Q: The target is an IrrE N-terminal-like domain-containing protein from Bacteroidota, possibly just one domain of it: MKRFPVRSYLAVAVAVLLVSSCSKDEVTEFFVQTELQPYFDSFVEEALLRGKPLDMTKVNGVIDDIEGTQVLGRCEQASESGNYVTVDAAFWSKATHWEKEYVIFHELGHCVLDRRHLENQNPDGTCVSMMQSGTSDCRMTYNAQTRSKYLDELFK

The starting minibinder is: MRVKEKEGPRMPPNPALYELYTEFSERAQGGLTLEMLVEMQRRAAEILSPEARERLEREFEKALREGASLHQLLKIIMEAIESAR

This is the structural model for those sequences.
Amino acid sequence: MKRFPVRSYLAVAVAVLLVSSCSKDEVTEFFVQTELQPYFDSFVEEALLRGKPLDMTKVNGVIDDIEGTQVLGRCEQASESGNYVTVDAAFWSKATHWEKEYVIFHELGHCVLDRRHLENQNPDGTCVSMMQSGTSDCRMTYNAQTRSKYLDELFK
Amino acid sequence: MRVKEKEGPRMPPNPALYELYTEFSERAQGGLTLEMLVEMQRRAAEILSPEARERLEREFEKALREGASLHQLLKIIMEAIESAR
Repeated sequence: MKRFPVRSYLAVAVAVLLVSSCSKDEVTEFFVQTELQPYFDSFVEEALLRGKPLDMTKVNGVIDDIEGTQVLGRCEQASESGNYVTVDAAFWSKATHWEKEYVIFHELGHCVLDRRHLENQNPDGTCVSMMQSGTSDCRMTYNAQTRSKYLDELFK
Repeated sequence: MRVKEKEGPRMPPNPALYELYTEFSERAQGGLTLEMLVEMQRRAAEILSPEARERLEREFEKALREGASLHQLLKIIMEAIESAR
């Protein structure tokens, strides 16, 4: 009766553990929740119309509770797991189509275009950019008639 | 740390002001009117604390006297709503 060398079993076990650890921990599927997909697609389309083809392969989108804040969306950028756009579930359940587009495009402005907030106002007090932080007046006045000017600035 | 977070737009933390915002956001899809903003300001003032109410009423009336645009009037209301608890 012959036994395998302990070193052979240890080597196999180490290789299996390393492979299992990498495979299980690094199985990353970039994913956009179904309700968000039309807005992500629209972002890509509007960028392309303005000569800006985008790569969305590392951008995730989820609807979830944004804990401990009054923030409607956020962008998290992480090198290993990609970029995450989160939209607040309570907001999403009550928002109009243009409000949804505004918040998604604002967060994709952060996550895909690396845009920072831009607080400039026009002389009449209207917003220069949908990358403006903090105030809802820009969002409330984002609609079918106004969006093209905002998007020209966003993808500039 | 390790993850860079960017804040998105905010909503009113007060539930009654959140409902007010939601109603007027829907109505504003066709554009702003002065009548709409006067109504919104009056209803927000009814919900706000006495101090915030007085501040909103004063700033809105001053802006009206000075010929503020509809967007400038909206901004006054939204700043009051977003800062209120």

A: Every structure and every effect on binding here is computed, a judgment from how a prediction model rates the interface rather than a measurement.

Q: The binder's loop residue Met11 makes a backbone hydrogen bond with the target's Gln70 and rests against its Leu72. What does M11N do?

A: It scores far below the starting design, which remains the incumbent. The mutant has no reliable modelled pose, perhaps because a short, polar amide is a poor partner for leucine.

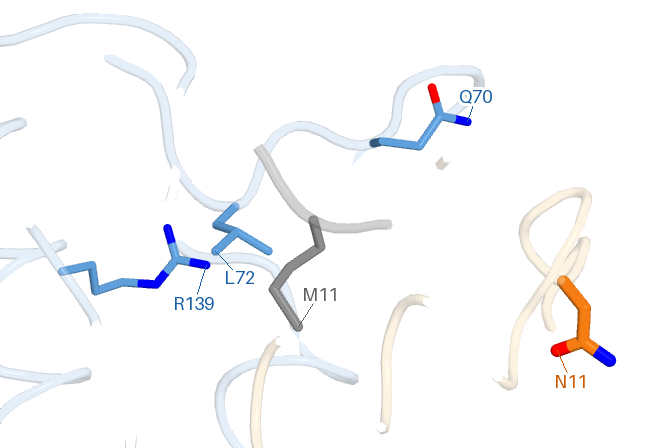
M11N laid onto the earlier pose, with the old side chain gray, the new one orange and the target's Gln70, Leu72 and Arg139 blue. These views use one predicted model apiece and draw its polar contacts as dashes; the discussion ignores those that don't recur across predictions.

Q: In the binder's strand, Glu7 touches the target's Val71 and hydrogen-bonds through its backbone to the target's His117. How does E7K fare?

A: The mutation is predicted to be neutral and is not kept. Lysine preserves both contacts, so charge seems to matter little here.

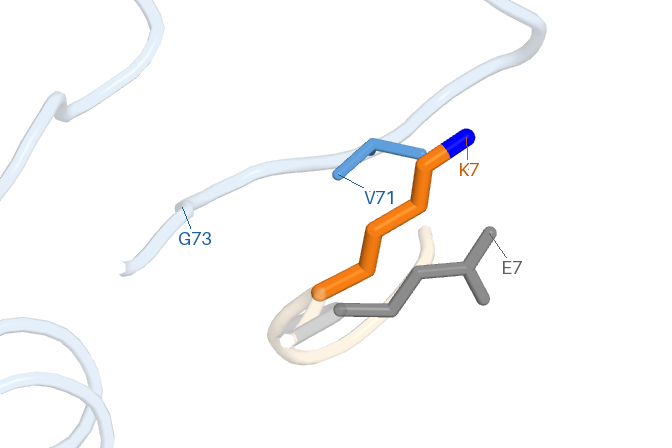
E7K beside the target's Val71 and Gly73.

Q: What about E26R/E82F? Glu26, in the binder's first helix, leans on the target's Thr96. Glu82, in its fourth, touches the target's Thr135 and hydrogen-bonds to Ser136.

A: The pair is predicted to be beneficial and becomes the incumbent. Arg26 still meets Thr96 and adds a hydrogen bond to the backbone of the target's Lys94. Phe82 lies against Thr135, giving up the bonds to Ser136. Arginine's reach or the ring's nonpolar surface could be responsible, but neither mutation is tested alone.

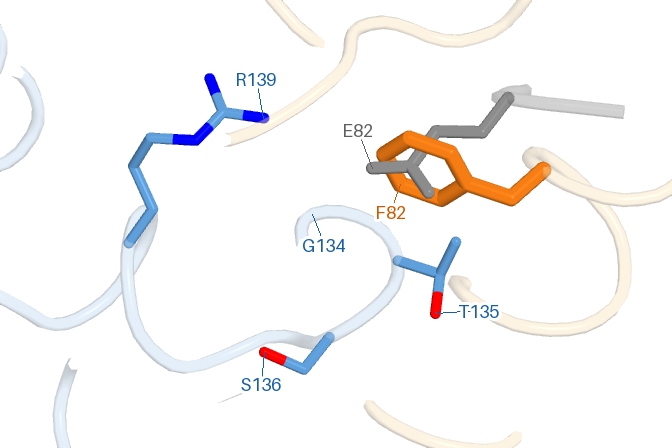
E82F with the target's Gly134, Thr135, Ser136 and Arg139.

Q: The binder's Lys6 now pairs backbones with the target's Cys75, touches His110, hydrogen-bonds to Gln77 and forms a salt bridge with Asp114. Its first-helix Tyr18 has no lasting contact. What happens with K6M/Y18F?

A: This mutant scores below the incumbent. Met6 retains Cys75 and His110 but loses Gln77 and Asp114, while Phe18 stays off the interface. The missing charged amine is the likelier cause, though Y18F could contribute.

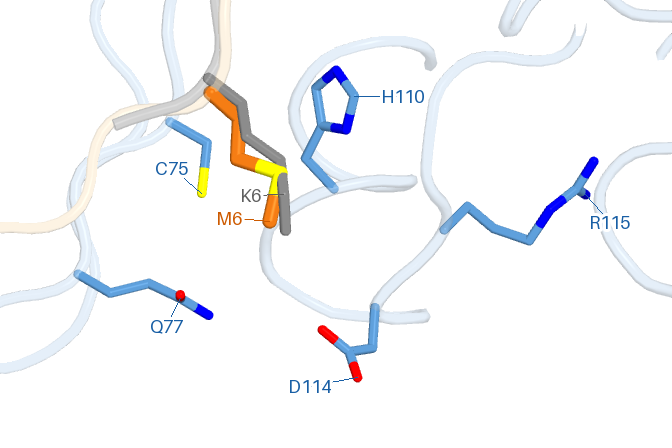
K6M among the target's Cys75, Gln77, His110, Asp114 and Arg115.

Q: And E7H, at the binder position that meets the target's Val71 and His117?

A: It is predicted to be deleterious. Histidine keeps both contacts, so they leave the drop unexplained. Possibly this spot suits the flexible chains of glutamate and lysine better than a ring.

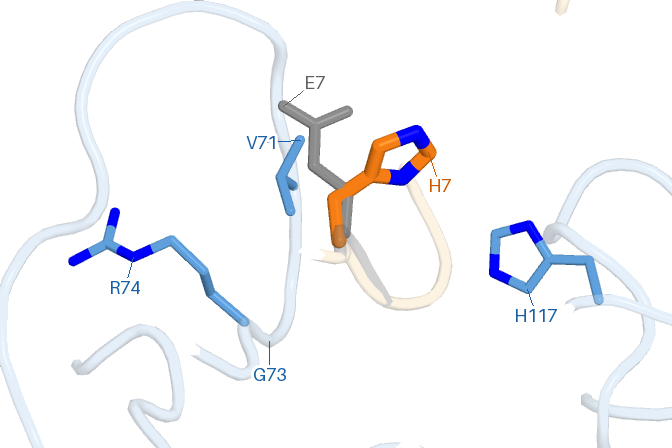
E7H near the target's Val71, Gly73, Arg74 and His117.

Q: Just before the strand, the binder's Val3 sits against the target's Glu76. What comes of V3I?

A: It scores level with the incumbent, so valine stays. Isoleucine makes the same contact, and its extra carbon apparently adds nothing useful.

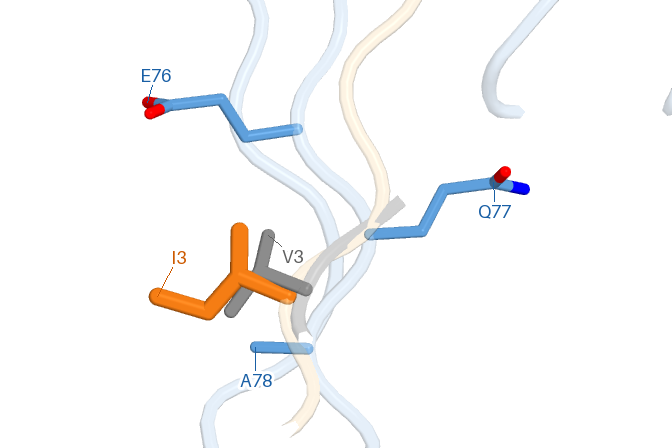
V3I alongside the target's Glu76, Gln77 and Ala78.

Q: Take K4Y/M11N. The binder's strand residue Lys4 pairs backbones with the target's Gln77, and its Met11 meets the target's Gln70 and Leu72.

A: The combination scores below the incumbent. Tyr4 keeps the pairing, lies against Gln77 and hydrogen-bonds to the target's Arg116. Asn11 is placed this time, retaining both contacts and hydrogen-bonding to the target's Arg139. Given the earlier M11N result, the lost hydrophobic side chain may outweigh these additions, but tyrosine's own effect is unknown.

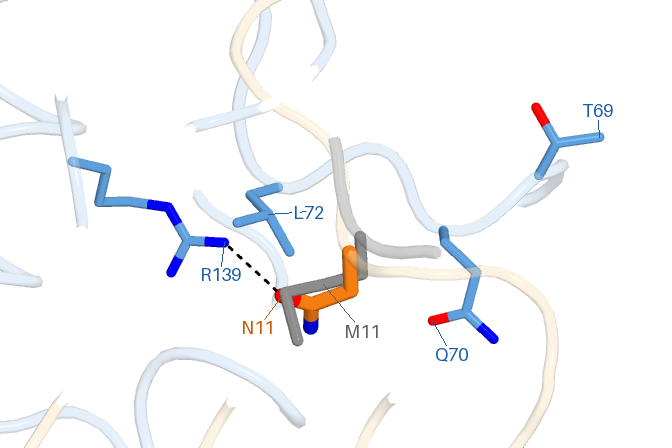
M11N amid the target's Thr69, Gln70, Leu72 and Arg139.

Q: Gln72, in the binder's fourth helix, touches the target's Asp124 and hydrogen-bonds to the backbone of its Pro123. What is the call on Q72L?

A: Neutral, by prediction, and the incumbent stands. Leucine lacks the hydrogen bond and only grazes Asp124, which suggests that glutamine's contacts count for little.

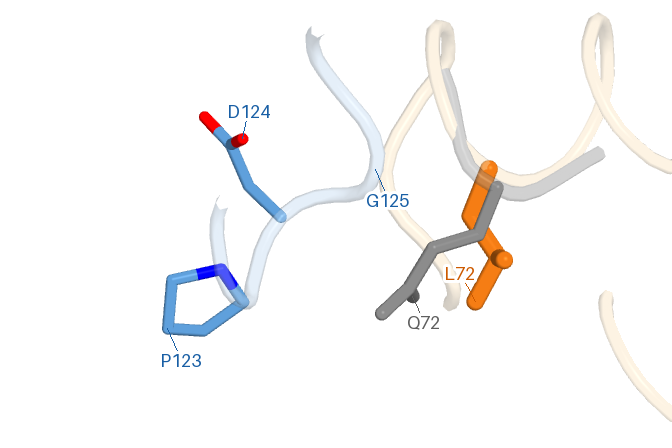
Q72L facing the target's Pro123, Asp124 and Gly125.

Q: How does M11Q compare, replacing the binder's methionine beside the target's Gln70 and Leu72?

A: It scores far below the incumbent, and the complex cannot be modelled with confidence. Glutamine is nearly as long as methionine, so polarity, more than length, looks like the trouble with amides here.

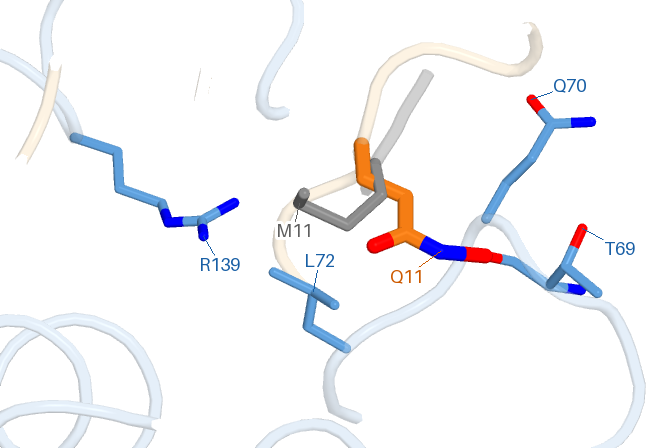
M11Q with the target's Thr69, Gln70, Leu72 and Arg139.

Q: In the binder's first helix, Gln29 has a backbone-mediated hydrogen bond with the target's Asn143. What does Q29N change?

A: The prediction is deleterious. The bond disappears, and Asn29 merely brushes the target's Thr96, Trp98, Tyr142 and Asn143. One carbon shorter and less suited to helices, asparagine may sit poorly against this patch.

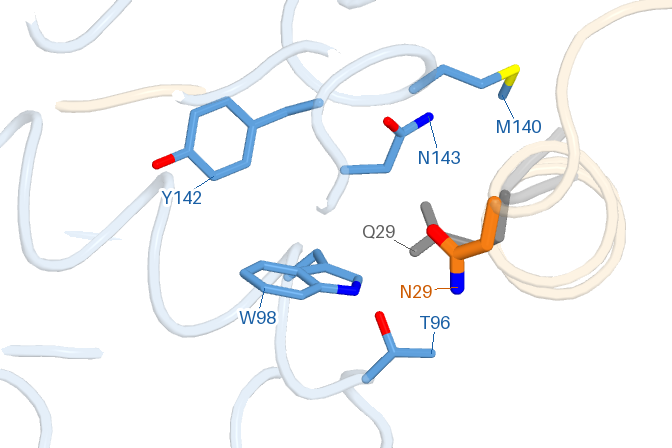
Q29N near the target's Thr96, Trp98, Met140, Tyr142 and Asn143.

Q: The binder's Gly8, in the loop after the strand, uses its backbone to hydrogen-bond with the target's Gly73 and Glu107. What about G8Y?

A: It is predicted to be strongly deleterious. Tyr8 loses both bonds and makes only glancing contacts. The binder's Lys4 also loses its pairing with the target's Gln77, and Lys6 its salt bridge to the target's Asp114. Glycine probably lets the chain lie closer than a bulky side chain allows.

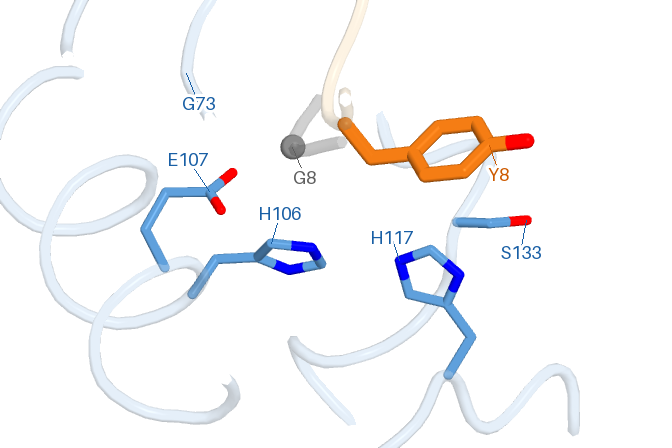
G8Y among the target's Gly73, His106, Glu107, His117 and Ser133.

Q: Consider K6Y/G8V. The binder's Lys6 engages the target's Cys75, Gln77, His110 and Asp114, and its Gly8 the target's Gly73 and Glu107.

A: Together they score below the incumbent. All those contacts go: Tyr6 just skims the target's His117, and Val8 rests on its Val71. Either mutation could unseat this stretch, one by removing a charge and the other by adding bulk.

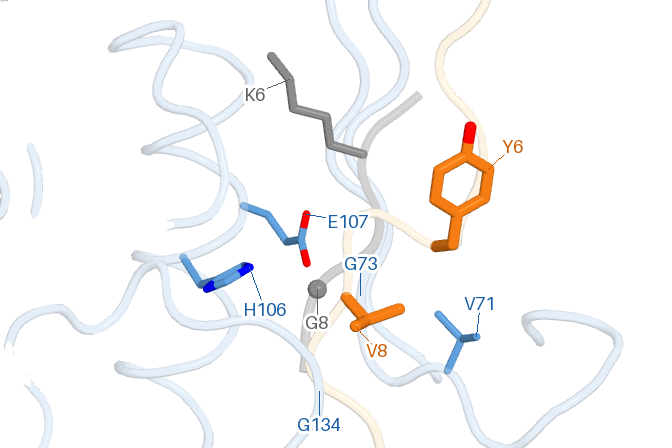
K6Y/G8V, with the old binder laid onto the new pose, by the target's Val71, Gly73, His106, Glu107 and Gly134.

Q: Arg85, at the binder's C-terminus, has no persistent contact with the target. Does R85M matter?

A: It scores about even with the incumbent and is set aside. Methionine finds no stable partner either, as might be expected at a free chain end.

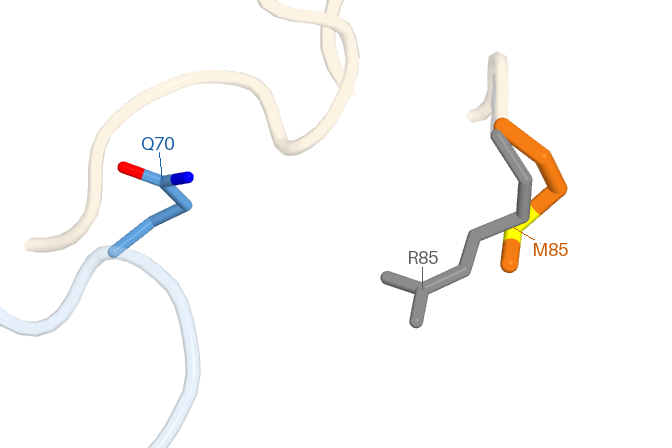
R85M and the target's Gln70.

Q: The binder's first-helix Phe24 lightly touches the target's Met140, and its loop residue Leu32 lies against the target's Thr141. How does F24I/L32A do?

A: Far below the incumbent is where it scores. Ile24 settles against Met140, but Ala32 loses Thr141, as does the binder's His71. The binder's Ser69 also drops its hydrogen bond to the target's Asp124. Shrinking two hydrophobic residues may disturb how the helices sit, though the blame cannot be divided.

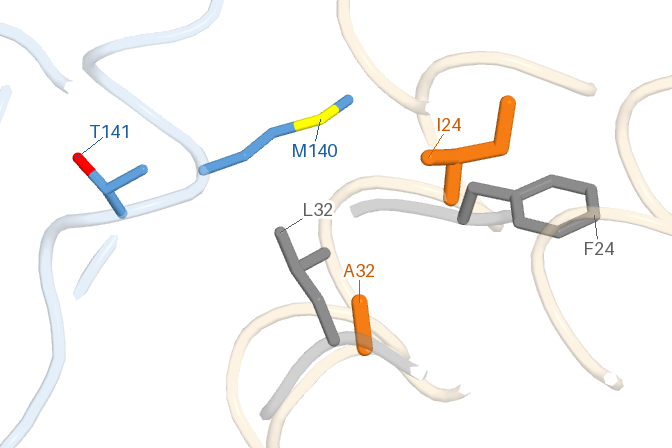
F24I/L32A beside the target's Met140 and Thr141.

Q: In the binder's strand, Glu5 forms a salt bridge with the target's Arg74 and lies against the like-charged Glu76. Its Gln72 meets the target's Pro123 and Asp124. What follows from E5W/Q72D?

A: The pair is predicted to be severely deleterious. Trp5 covers Arg74 and Glu76 without the salt bridge, and Asp72 hardly reaches the target's Asp124 and Gly125. Since leucine is tolerated at binder position 72, the lost bridge or a new negative charge near Asp124 is a likelier cause than the loss of glutamine.

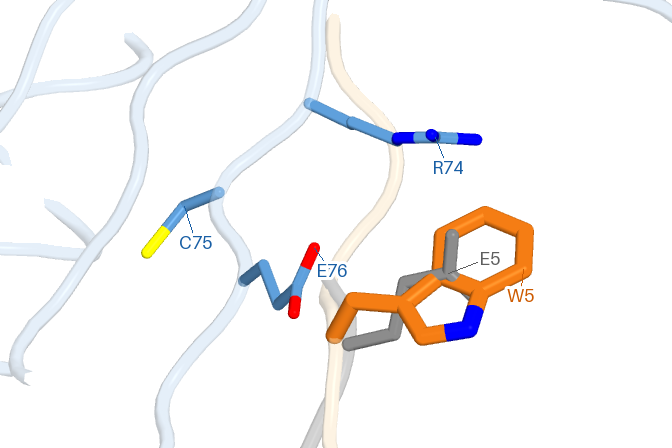
E5W against the target's Arg74, Cys75 and Glu76.

Q: What does M11I do, where the binder's methionine bonds to the backbone of the target's Gln70 and touches its Leu72?

A: It scores above the incumbent and takes its place. Ile11 keeps the backbone bond and nestles against both Gln70 and Leu72. Next door, the binder's Arg10 trades a bond to the target's Arg139 for backbone pairing with Ser133. A branched hydrophobic side chain plausibly suits the leucine while steadying the extended chain.

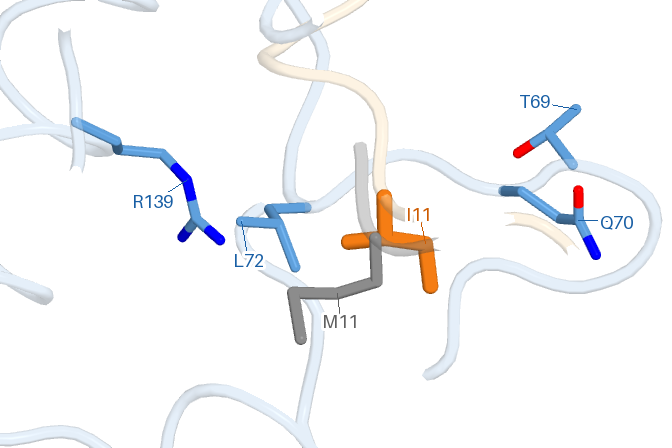
M11I with the target's Thr69, Gln70, Leu72 and Arg139.

Q: Which design is best overall?

A: The one carrying M11I/E26R/E82F, which scores far above the start and has a confidently predicted interface: MRVKEKEGPRIPPNPALYELYTEFSRRAQGGLTLEMLVEMQRRAAEILSPEARERLEREFEKALREGASLHQLLKIIMEAIFSAR

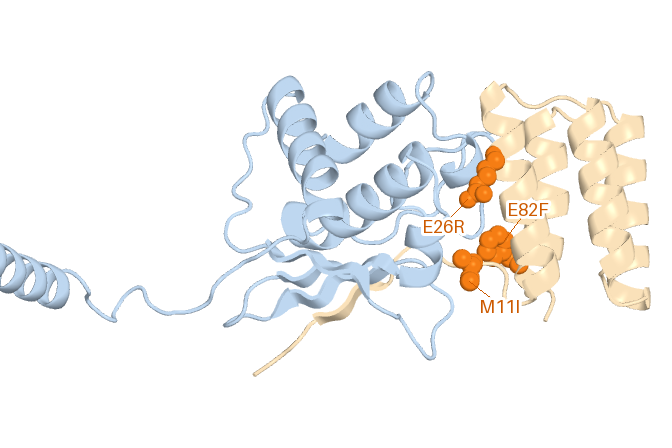
The final complex, with the target pale blue, the binder pale orange and the side chains changed from the start as orange spheres.

Q: What does this target want from a binder?

A: The predictions favor an extended chain, binder residues 4 to 11, pairing its backbone along the target from Gln77 to Gln70. Within it, they favor glycine at 8 for a close approach and a hydrophobic residue at 11 against the target's Leu72, with isoleucine the best tried. Paired mutations also point, less firmly, to Glu5 opposite the target's Arg74 and Lys6 opposite its Asp114.

In the helices, the models favor Gln29 near the target's Met140 and Tyr142, and the combination of Arg26, reaching the target's Lys94 and Glu99, with Phe82 on its Gly134 and Thr135. Binder positions 3, 72 and 85 each tolerate a hydrophobic replacement without predicted gain.

The predictions argue against amides at binder position 11, bulk at 8, histidine at 7 and asparagine at 29. They also disfavor shrinking Phe24 and Leu32 together, or combining tryptophan at 5 with aspartate at 72.